Antibody substitutions at a strand surface of ribosomal protein bL21

An aspartate sat among the hydrophobic side chains of a strand surface, offering its negative charge to an approaching antibody. It belonged to our target, large ribosomal subunit protein bL21 from Chloroflexota. All structures and binding outcomes here were computed, and none came from an assay.

The target sequence: MHYAIIQSGGKQYKAIPGDVIDVDHLPDKEGKNITLKQVLLVANDDEILVGTPTVKGASVKAKVLEHYRGRKILVFKYIPRENYRRRKGHRQTYTRLQINKITVKSKE

The starting antibody Fv: VH: EVQLLESGGGLVQPGGSLRLSCAASGFTFSDYGMGWVRQAPGKGLEWVSSILRSGGNTYYADSVKGRFTISRDNSKNTLYLQMNSLRAEDTAVYYCAKIESFPGRLYFDYWGQGTLVTVSS VL: DIQMTQSPSSLSASVGDRVTITCRASQYINDRLNWYQQKPGKAPKLLIYSASSLYSGVPSRFSGSGSGTDFTLTISSLQPEDFATYYCQQSRGYQFTFGQGTKVEIK

Computed backbone of the complex, before any changes:
Amino acid sequence: MHYAIIQSGGKQYKAIPGDVIDVDHLPDKEGKNITLKQVLLVANDDEILVGTPTVKGASVKAKVLEHYRGRKILVFKYIPRENYRRRKGHRQTYTRLQINKITVKSKE
Amino acid sequence: EVQLLESGGGLVQPGGSLRLSCAASGFTFSDYGMGWVRQAPGKGLEWVSSILRSGGNTYYADSVKGRFTISRDNSKNTLYLQMNSLRAEDTAVYYCAKIESFPGRLYFDYWGQGTLVTVSS
Amino acid sequence: DIQMTQSPSSLSASVGDRVTITCRASQYINDRLNWYQQKPGKAPKLLIYSASSLYSGVPSRFSGSGSGTDFTLTISSLQPEDFATYYCQQSRGYQFTFGQGTKVEIK
Repeated sequence: MHYAIIQSGGKQYKAIPGDVIDVDHLPDKEGKNITLKQVLLVANDDEILVGTPTVKGASVKAKVLEHYRGRKILVFKYIPRENYRRRKGHRQTYTRLQINKITVKSKE
Repeated sequence: EVQLLESGGGLVQPGGSLRLSCAASGFTFSDYGMGWVRQAPGKGLEWVSSILRSGGNTYYADSVKGRFTISRDNSKNTLYLQMNSLRAEDTAVYYCAKIESFPGRLYFDYWGQGTLVTVSS
Repeated sequence: DIQMTQSPSSLSASVGDRVTITCRASQYINDRLNWYQQKPGKAPKLLIYSASSLYSGVPSRFSGSGSGTDFTLTISSLQPEDFATYYCQQSRGYQFTFGQGTKVEIK
């Protein structure tokens, strides 16, 4: 099994080559190929490289497929003093990534 | 409330062309990816093509690559499938389907009722 | 290319029976597997997404399990409206793949 654990926006994601994942919004334009370097772990069958905190020389190549907003979430919260505005729904913004490959550069 | 209506099916000769349309309503069309799934008579479902919401990213089954082109017009809430160089094995009901996406998940949540394409001499 | 294999291809069962359908992926797909139900002459409808999550409005007698490559759809107590064909579908990416289907017939 070949995968990496990456960190993006304070969250962790499992990256499998060929898979599509949704992460918190990234600034890169749709269609752009990007390199994710915050790799916390790389697994390749029985071999596991654990980062301290990141795996040196590891990266994940991905393509930005889309930016989109998720479902509206109503926040039920007491609003102190007075209600200037209606409570707004919150829609989290996401970036959809196609995971292309995991690269681990050996130090020689 | 979500409605998908396919049209453009019919009888066509091998080697011919046909264009399918899918009219969408009841949701914000430009927020969602769309797909075509076909089913030959008496057979199972076969995914044909997917298009992401902007129309820039498209995906095709190997069986249709180079012959079929998926497209969308977000101003008309319409999905299209241009089918060229048709073969007998393309005979099927073609479904239009909406792709719902949430973090870490993708599925077809709404389907049209399909349009029949028959390719025969 | 990820191939999906369902077993069995068909089965006969009575109302009240527990029915189990399996689906195997040719590659690791994590939990990226959906189940659909299709009745004759009708479009498919979604039952289970992400291997085990029940879609809104689907009766609780339907459940899904599995991860990686081996997945199961279970109907705990078969009802008359459950006689249909069931399809698994991998959704690891936008190049979806369906299993060949499992027809559930009245005994």

H: and L: mark the antibody's heavy and light chains, numbered sequentially along each, and unprefixed residues belong to the target. That aspartate, Asp19, began in a salt bridge with L:Arg32, while the heavy chain lay over Leu65, Glu66 and Arg71. Each round altered the incumbent, the best design up to that point.

Round 1. If L:p.Asn30Asp and L:p.Tyr94Asn were tested together, they should come out level with the incumbent. In CDR-L3, L:Tyr94 had rested against Leu65 and Arg96 and hydrogen-bonded to Arg96, whereas the smaller asparagine bonded to Gln98. The pose shifted, and L:Arg92 gained a salt bridge to Asp19, perhaps compensating. Neither residue at L:30 held a steady contact. The starting design stayed.

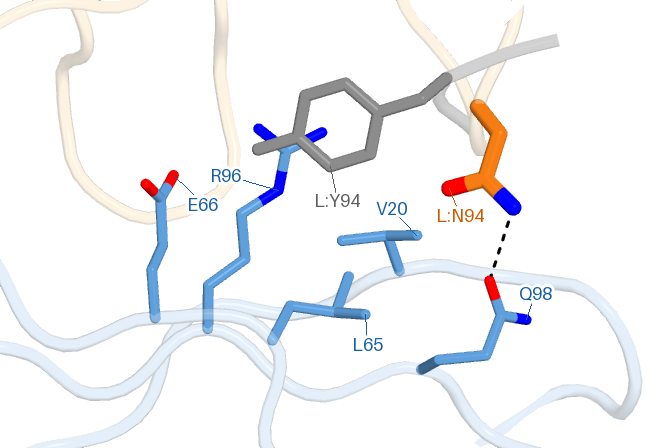
L:p.Tyr94Asn near Leu65, Arg96 and Gln98, with the old side chain gray, the new one orange and target residues blue. Dashes in these pictures mark polar contacts in a single prediction; the text goes by what most predictions agree on, which may be fewer bonds.

Round 2. With H:p.Asp31Asn, H:p.Pro103Ser and L:p.Arg92Asn, affinity was estimated to be lower than the incumbent's. H:Pro103 had lain against the target's Asp22 and Tyr94, L:Arg92 against Gly18 and Asp19, and H:Asp31 had grazed Arg91. Losing proline might have loosened CDR-H3, but the variant could not be placed reliably, leaving the cause open.

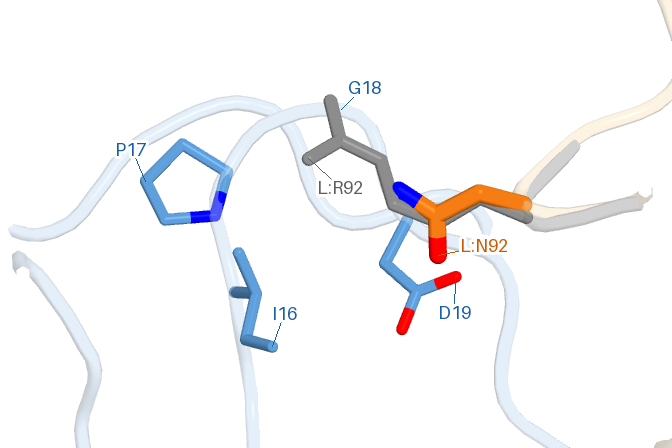
L:p.Arg92Asn laid onto the earlier pose, beside Ile16, Pro17, Gly18 and Asp19.

Round 3. For H:p.Glu100Asn with L:p.Tyr94Gln, predicted target engagement was reduced relative to the incumbent. H:Glu100 had no steady partner, while glutamine removed the ring that met Leu65 and Arg96. No trustworthy pose emerged. Since round 1 had tolerated losing that ring, its absence was an incomplete explanation.

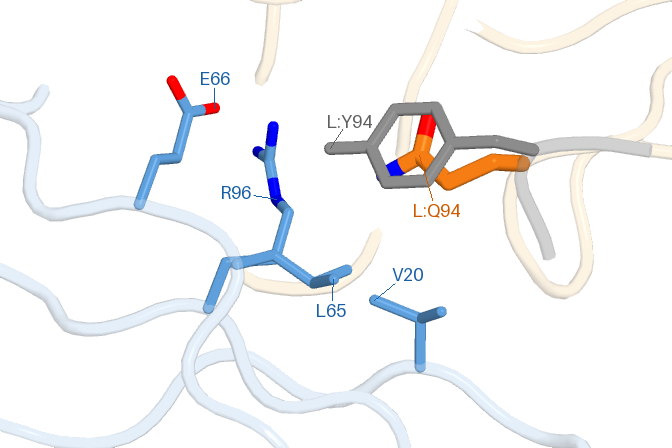
L:p.Tyr94Gln with Val20, Leu65, Glu66 and Arg96.

Round 4. Were H:p.Ser54Asn and H:p.Tyr59Phe tested, they should come out far ahead of the incumbent. In CDR-H2, serine had only brushed Glu30; the longer asparagine hydrogen-bonded to it, although H:Arg53 lost its salt bridge there. The ring at H:59, stripped of its hydroxyl, traded a faint touch on Leu65 for one on Gln98. L:Asn30 also settled against Ile16, and L:Arg32 against Asp19. The credit could not be divided, and both substitutions were carried forward.

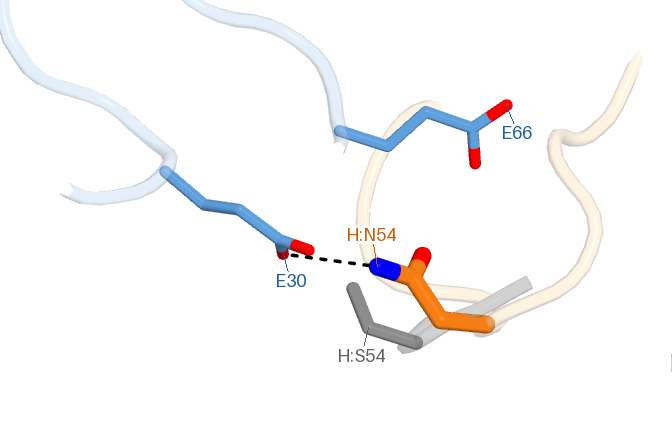
H:p.Ser54Asn with Glu30 and Glu66.

Round 5. The variant carrying L:p.Asp31Asn, L:p.Arg32Lys and L:p.Arg92Ser had an estimated affinity below the incumbent's. Lysine kept the Asp19 salt bridge and the bond to Val20's backbone, but lacked arginine's close fit against Asp19. L:Ser92 hydrogen-bonded to Asp19, giving up contact with Ile16 and Pro17's backbone, and L:31 held no steady contact. Elsewhere, H:Arg105 approached the like-charged Arg71. Poorer packing or repulsion might have contributed, and the incumbent stayed.

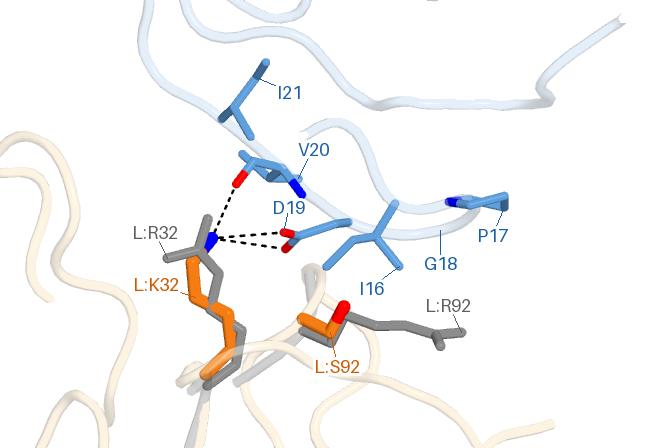
L:p.Arg32Lys and L:p.Arg92Ser along the target stretch from Ile16 to Ile21.

Round 6. The modelled effect of L:p.Tyr28His and L:p.Arg92Tyr was greatly reduced engagement. In CDR-L1, L:Tyr28 had covered Met1 and Ile16 and hydrogen-bonded to Lys14; the shorter histidine kept only Met1. Tyrosine at L:92 lay against Gly18 and Asp19 without arginine's bond to the Pro17 backbone, and L:Arg32 fitted Asp19 less closely. The light chain's hold seemed to suffer in several places.

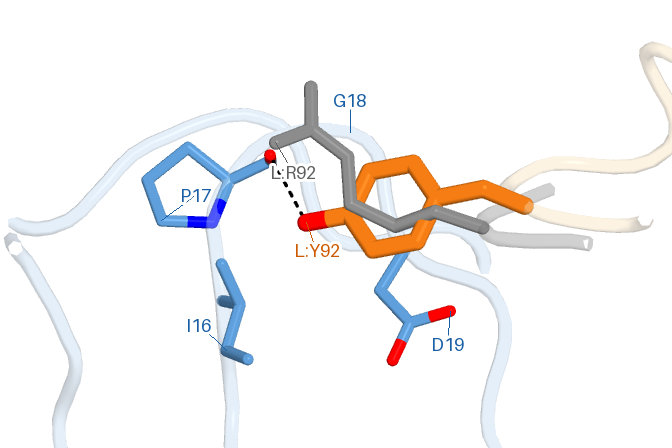
L:p.Arg92Tyr beside Ile16, Pro17, Gly18 and Asp19.

Round 7. Put to a test, H:p.Glu100Thr with L:p.Asn30Trp should fall far behind the incumbent. L:Asn30 had nestled against Ile16, where tryptophan might have been too bulky. Threonine removed a CDR-H3 charge that had no steady partner. Without a dependable pose, I could not separate these possibilities.

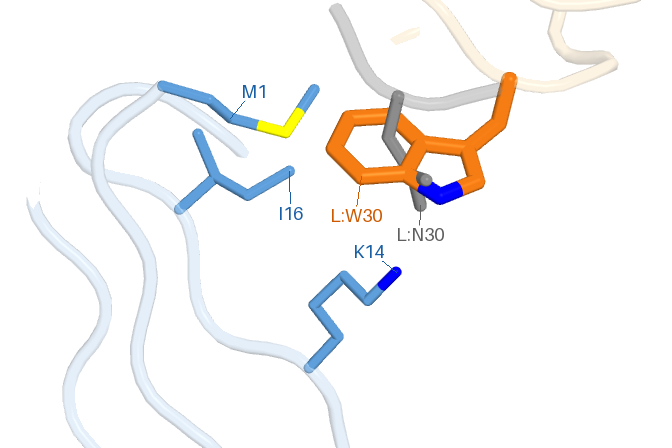
L:p.Asn30Trp near Met1, Lys14 and Ile16.

Round 8. For L:p.Asn30Asp, L:p.Asp31Asn and L:p.Arg92Ser, estimated affinity was higher than the incumbent's. L:Asp30 kept the Ile16 contact and added a salt bridge to Lys14. L:Ser92 exchanged arginine's contacts for hydrogen bonds with Asp19, including one between backbones, while L:31 remained unengaged. Bonds from H:Gly104 to Asp22 and L:Arg32 to Val20 disappeared. Round 5 had shared two of these substitutions, so the difference pointed to gaining L:Asp30, keeping L:Arg32, or both. All three substitutions went forward.

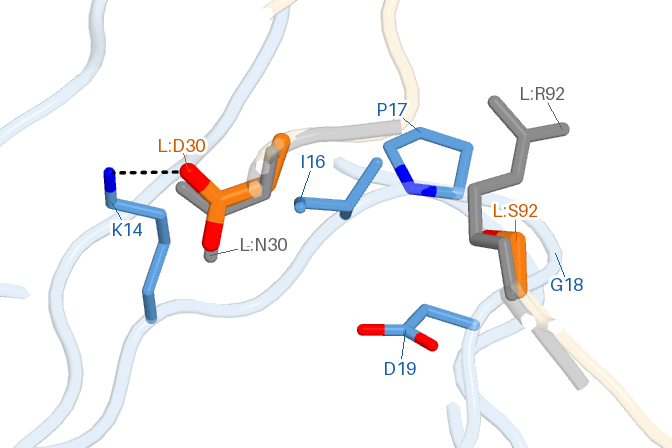
L:p.Arg92Ser and L:p.Asn30Asp with Lys14, Ile16, Pro17 and Asp19.

Round 9. With L:p.Gln27Trp, predicted engagement was comparable to the incumbent's. Glutamine had skimmed Pro17, and the much larger tryptophan merely skimmed Ile16 as well, while H:Ser101 lost its backbone bond to Arg96. Extra bulk at this edge apparently bought little, and the incumbent remained.

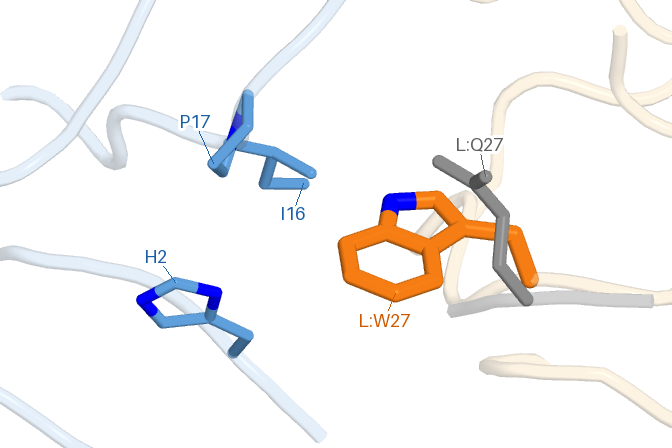
L:p.Gln27Trp near His2, Ile16 and Pro17.

Round 10. If H:p.Asn57Leu and L:p.Ser92Arg were tested, they should trail the incumbent. H:Asn57 had hydrogen-bonded to the backbone of Leu65, which leucine's hydrocarbon side chain could only lean against. The restored L:Arg92 bonded to Pro17's backbone and lay against Asp19, but lost serine's hydrogen bonds to it. Both changes sacrificed a well-placed polar contact, and either might have mattered.

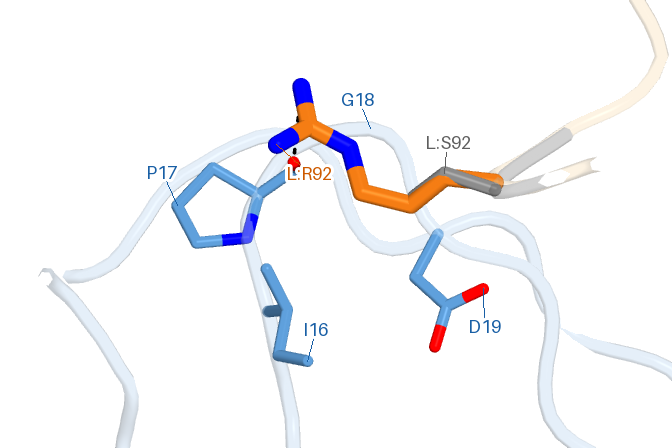
L:p.Ser92Arg with Ile16, Pro17, Gly18 and Asp19.

Round 11. Combining H:p.Leu52Arg, H:p.Pro103Tyr and L:p.Ser92Tyr gave an estimated affinity far below the incumbent's. H:Leu52 had fitted against Leu65 and Glu66, H:Pro103 against the target's Asp22 and Tyr94, and L:Ser92 had bonded to Asp19. Each replacement was larger, so crowding was plausible, but the model found no convincing arrangement to inspect.

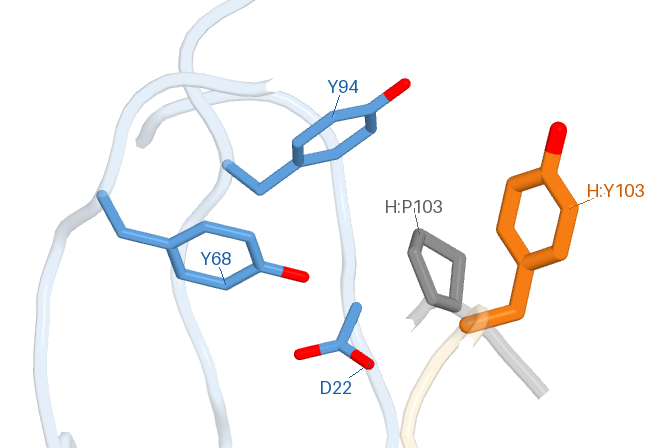
H:p.Pro103Tyr laid onto the earlier pose, near the target's Asp22, Tyr68 and Tyr94.

Round 12. Under H:p.Leu52Gly and L:p.Ser91Asn, modelled engagement was sharply reduced. Glycine, having no side chain, gave up leucine's contacts with Leu65 and Glu66, although H:Asn57 moved against Leu65. Both residues at L:91 only grazed Asp19, yet the neighboring L:Ser92 lost a hydrogen bond to it. A gap under CDR-H2 and a disturbed CDR-L3 were both credible causes.

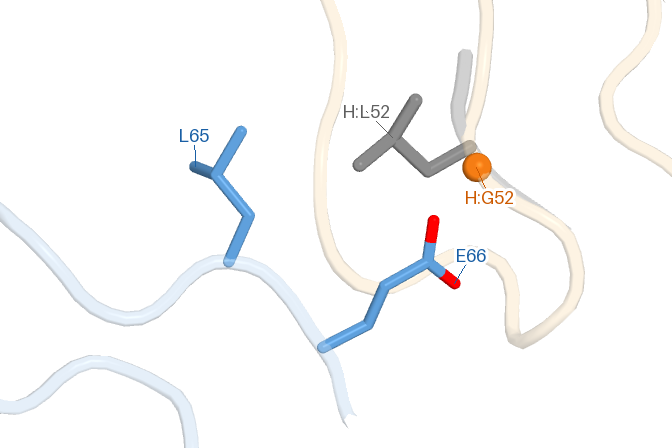
H:p.Leu52Gly opposite Leu65 and Glu66.

Round 13. In a test, H:p.Leu52Gly, H:p.Pro103Arg and L:p.Ser92Arg should finish far behind the incumbent. They removed the leucine covering Leu65, the proline against the target's Tyr94 and the serine bonded to Asp19. The variant's position was too uncertain to reveal new contacts, so I could blame no single substitution.

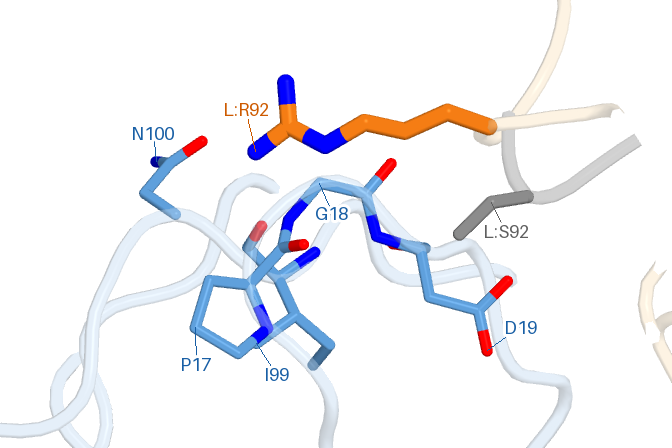
L:p.Ser92Arg laid onto the earlier pose, with Pro17, Gly18 and Asp19.

Round 14. The H:p.Arg105Pro variant's affinity was estimated to be higher than the incumbent's. Neither residue steadily touched the target, so the effect appeared indirect. H:Glu100 gained a salt bridge to Arg71, H:Pro103 reached Tyr68 and H:Asn57 settled against Leu65, while H:Ser101 lost a hydrogen bond to Arg96. Proline might have stiffened CDR-H3 in a useful shape, or removing a positive charge might have eased the approach to Arg71. This variant became the incumbent.

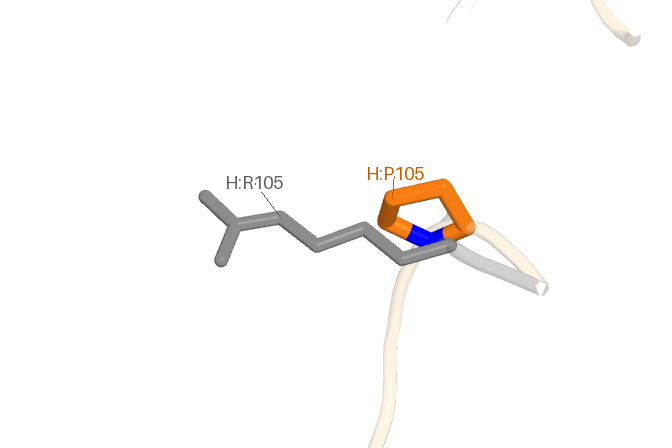
H:p.Arg105Pro, with no target residue close enough to be drawn.

Round 15. For H:p.Phe102Gln with L:p.Ser92Tyr, computed engagement was much reduced. Glutamine still lay along Gly70 and Arg71, but exchanged phenylalanine's backbone bond to Arg96 for a bond to Arg71's backbone. Tyrosine reached Pro17 and Gly18 while forfeiting the hydrogen bond to Asp19. L:Tyr28 slipped from Tyr3 and Lys14, and L:Arg32 fitted Asp19 less snugly. New links from H:Asp31 to Arg91 and H:Gly104 to Asp22 apparently could not compensate.

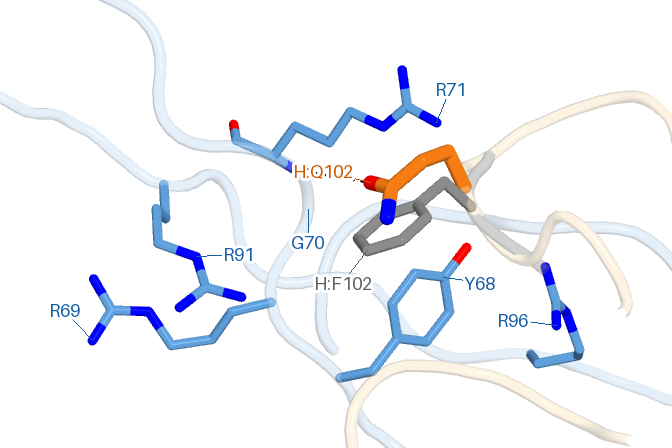
H:p.Phe102Gln with Gly70, Arg71 and Arg96.

Round 16. If H:p.Leu106Tyr and L:p.Asp30Arg were tested, they should land far behind the incumbent. Reversing the charge at L:30 replaced the Lys14 salt bridge with one to Asp19 and a bond to Lys14's backbone, leaving arginine against a positive residue. H:Leu106 had brushed Arg96, whereas tyrosine met Val20. H:Pro103 lost the target's Tyr68 and Tyr94, although H:Phe102 picked up Tyr68. Charge mismatch or a rearranged CDR-H3 might have outweighed the new contacts.

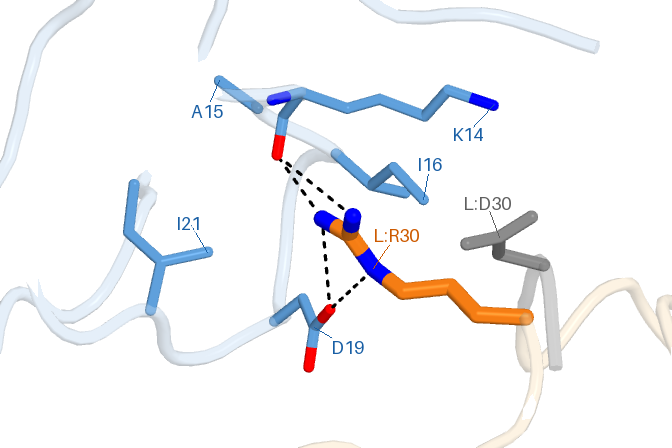
L:p.Asp30Arg with Lys14, Ile16 and Asp19.

The best design overall came from round 14 and was predicted to bind far better than the start, with a confidently modelled interface. It carried H:p.Ser54Asn, H:p.Tyr59Phe, H:p.Arg105Pro, L:p.Asn30Asp, L:p.Asp31Asn and L:p.Arg92Ser.

Its sequence: VH: EVQLLESGGGLVQPGGSLRLSCAASGFTFSDYGMGWVRQAPGKGLEWVSSILRNGGNTFYADSVKGRFTISRDNSKNTLYLQMNSLRAEDTAVYYCAKIESFPGPLYFDYWGQGTLVTVSS VL: DIQMTQSPSSLSASVGDRVTITCRASQYIDNRLNWYQQKPGKAPKLLIYSASSLYSGVPSRFSGSGSGTDFTLTISSLQPEDFATYYCQQSSGYQFTFGQGTKVEIK

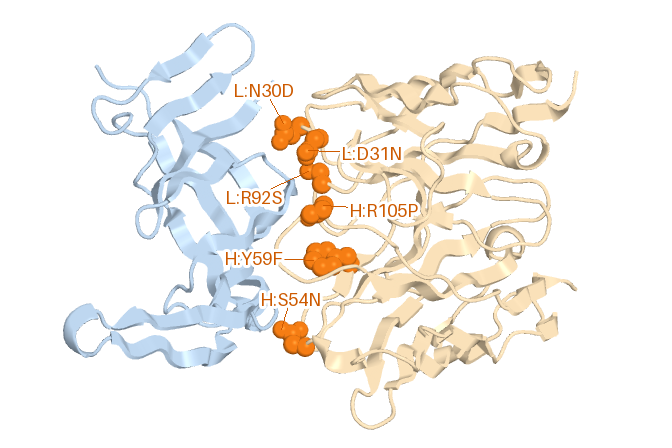
The whole final complex, target pale blue and binder pale orange, with side chains that differ from the start as orange spheres.

So what did this target want? On the light chain, the predictions favored complementary charges: aspartate at L:30 for Lys14 and arginine at L:32 for Asp19, with a small hydrogen-bonding serine at L:92 beside it. Tyrosine at L:28 covered Met1, Tyr3 and Ile16, and another at L:94 met Val20, Leu65 and Arg96, though it seemed less essential.

On the heavy chain, they favored hydrophobic H:Leu52 and H:Phe59 against Leu65, and asparagines at H:54 and H:57 bonding to Glu30 and Leu65's backbone, with H:Arg53 paired to Glu66. In CDR-H3, they favored glutamate at H:100 for Arg71, an aromatic H:Phe102 along Gly70 and Arg71, proline at H:103 against the target's Tyr68 and Tyr94, and proline at H:105, away from direct contact.

The predictions disfavored designs with tryptophan or arginine at L:30, tyrosine at L:92, or replacements for H:Leu52, H:Glu100 or H:Pro103. Those substitutions always came with others, so each warning remained an inference from combinations.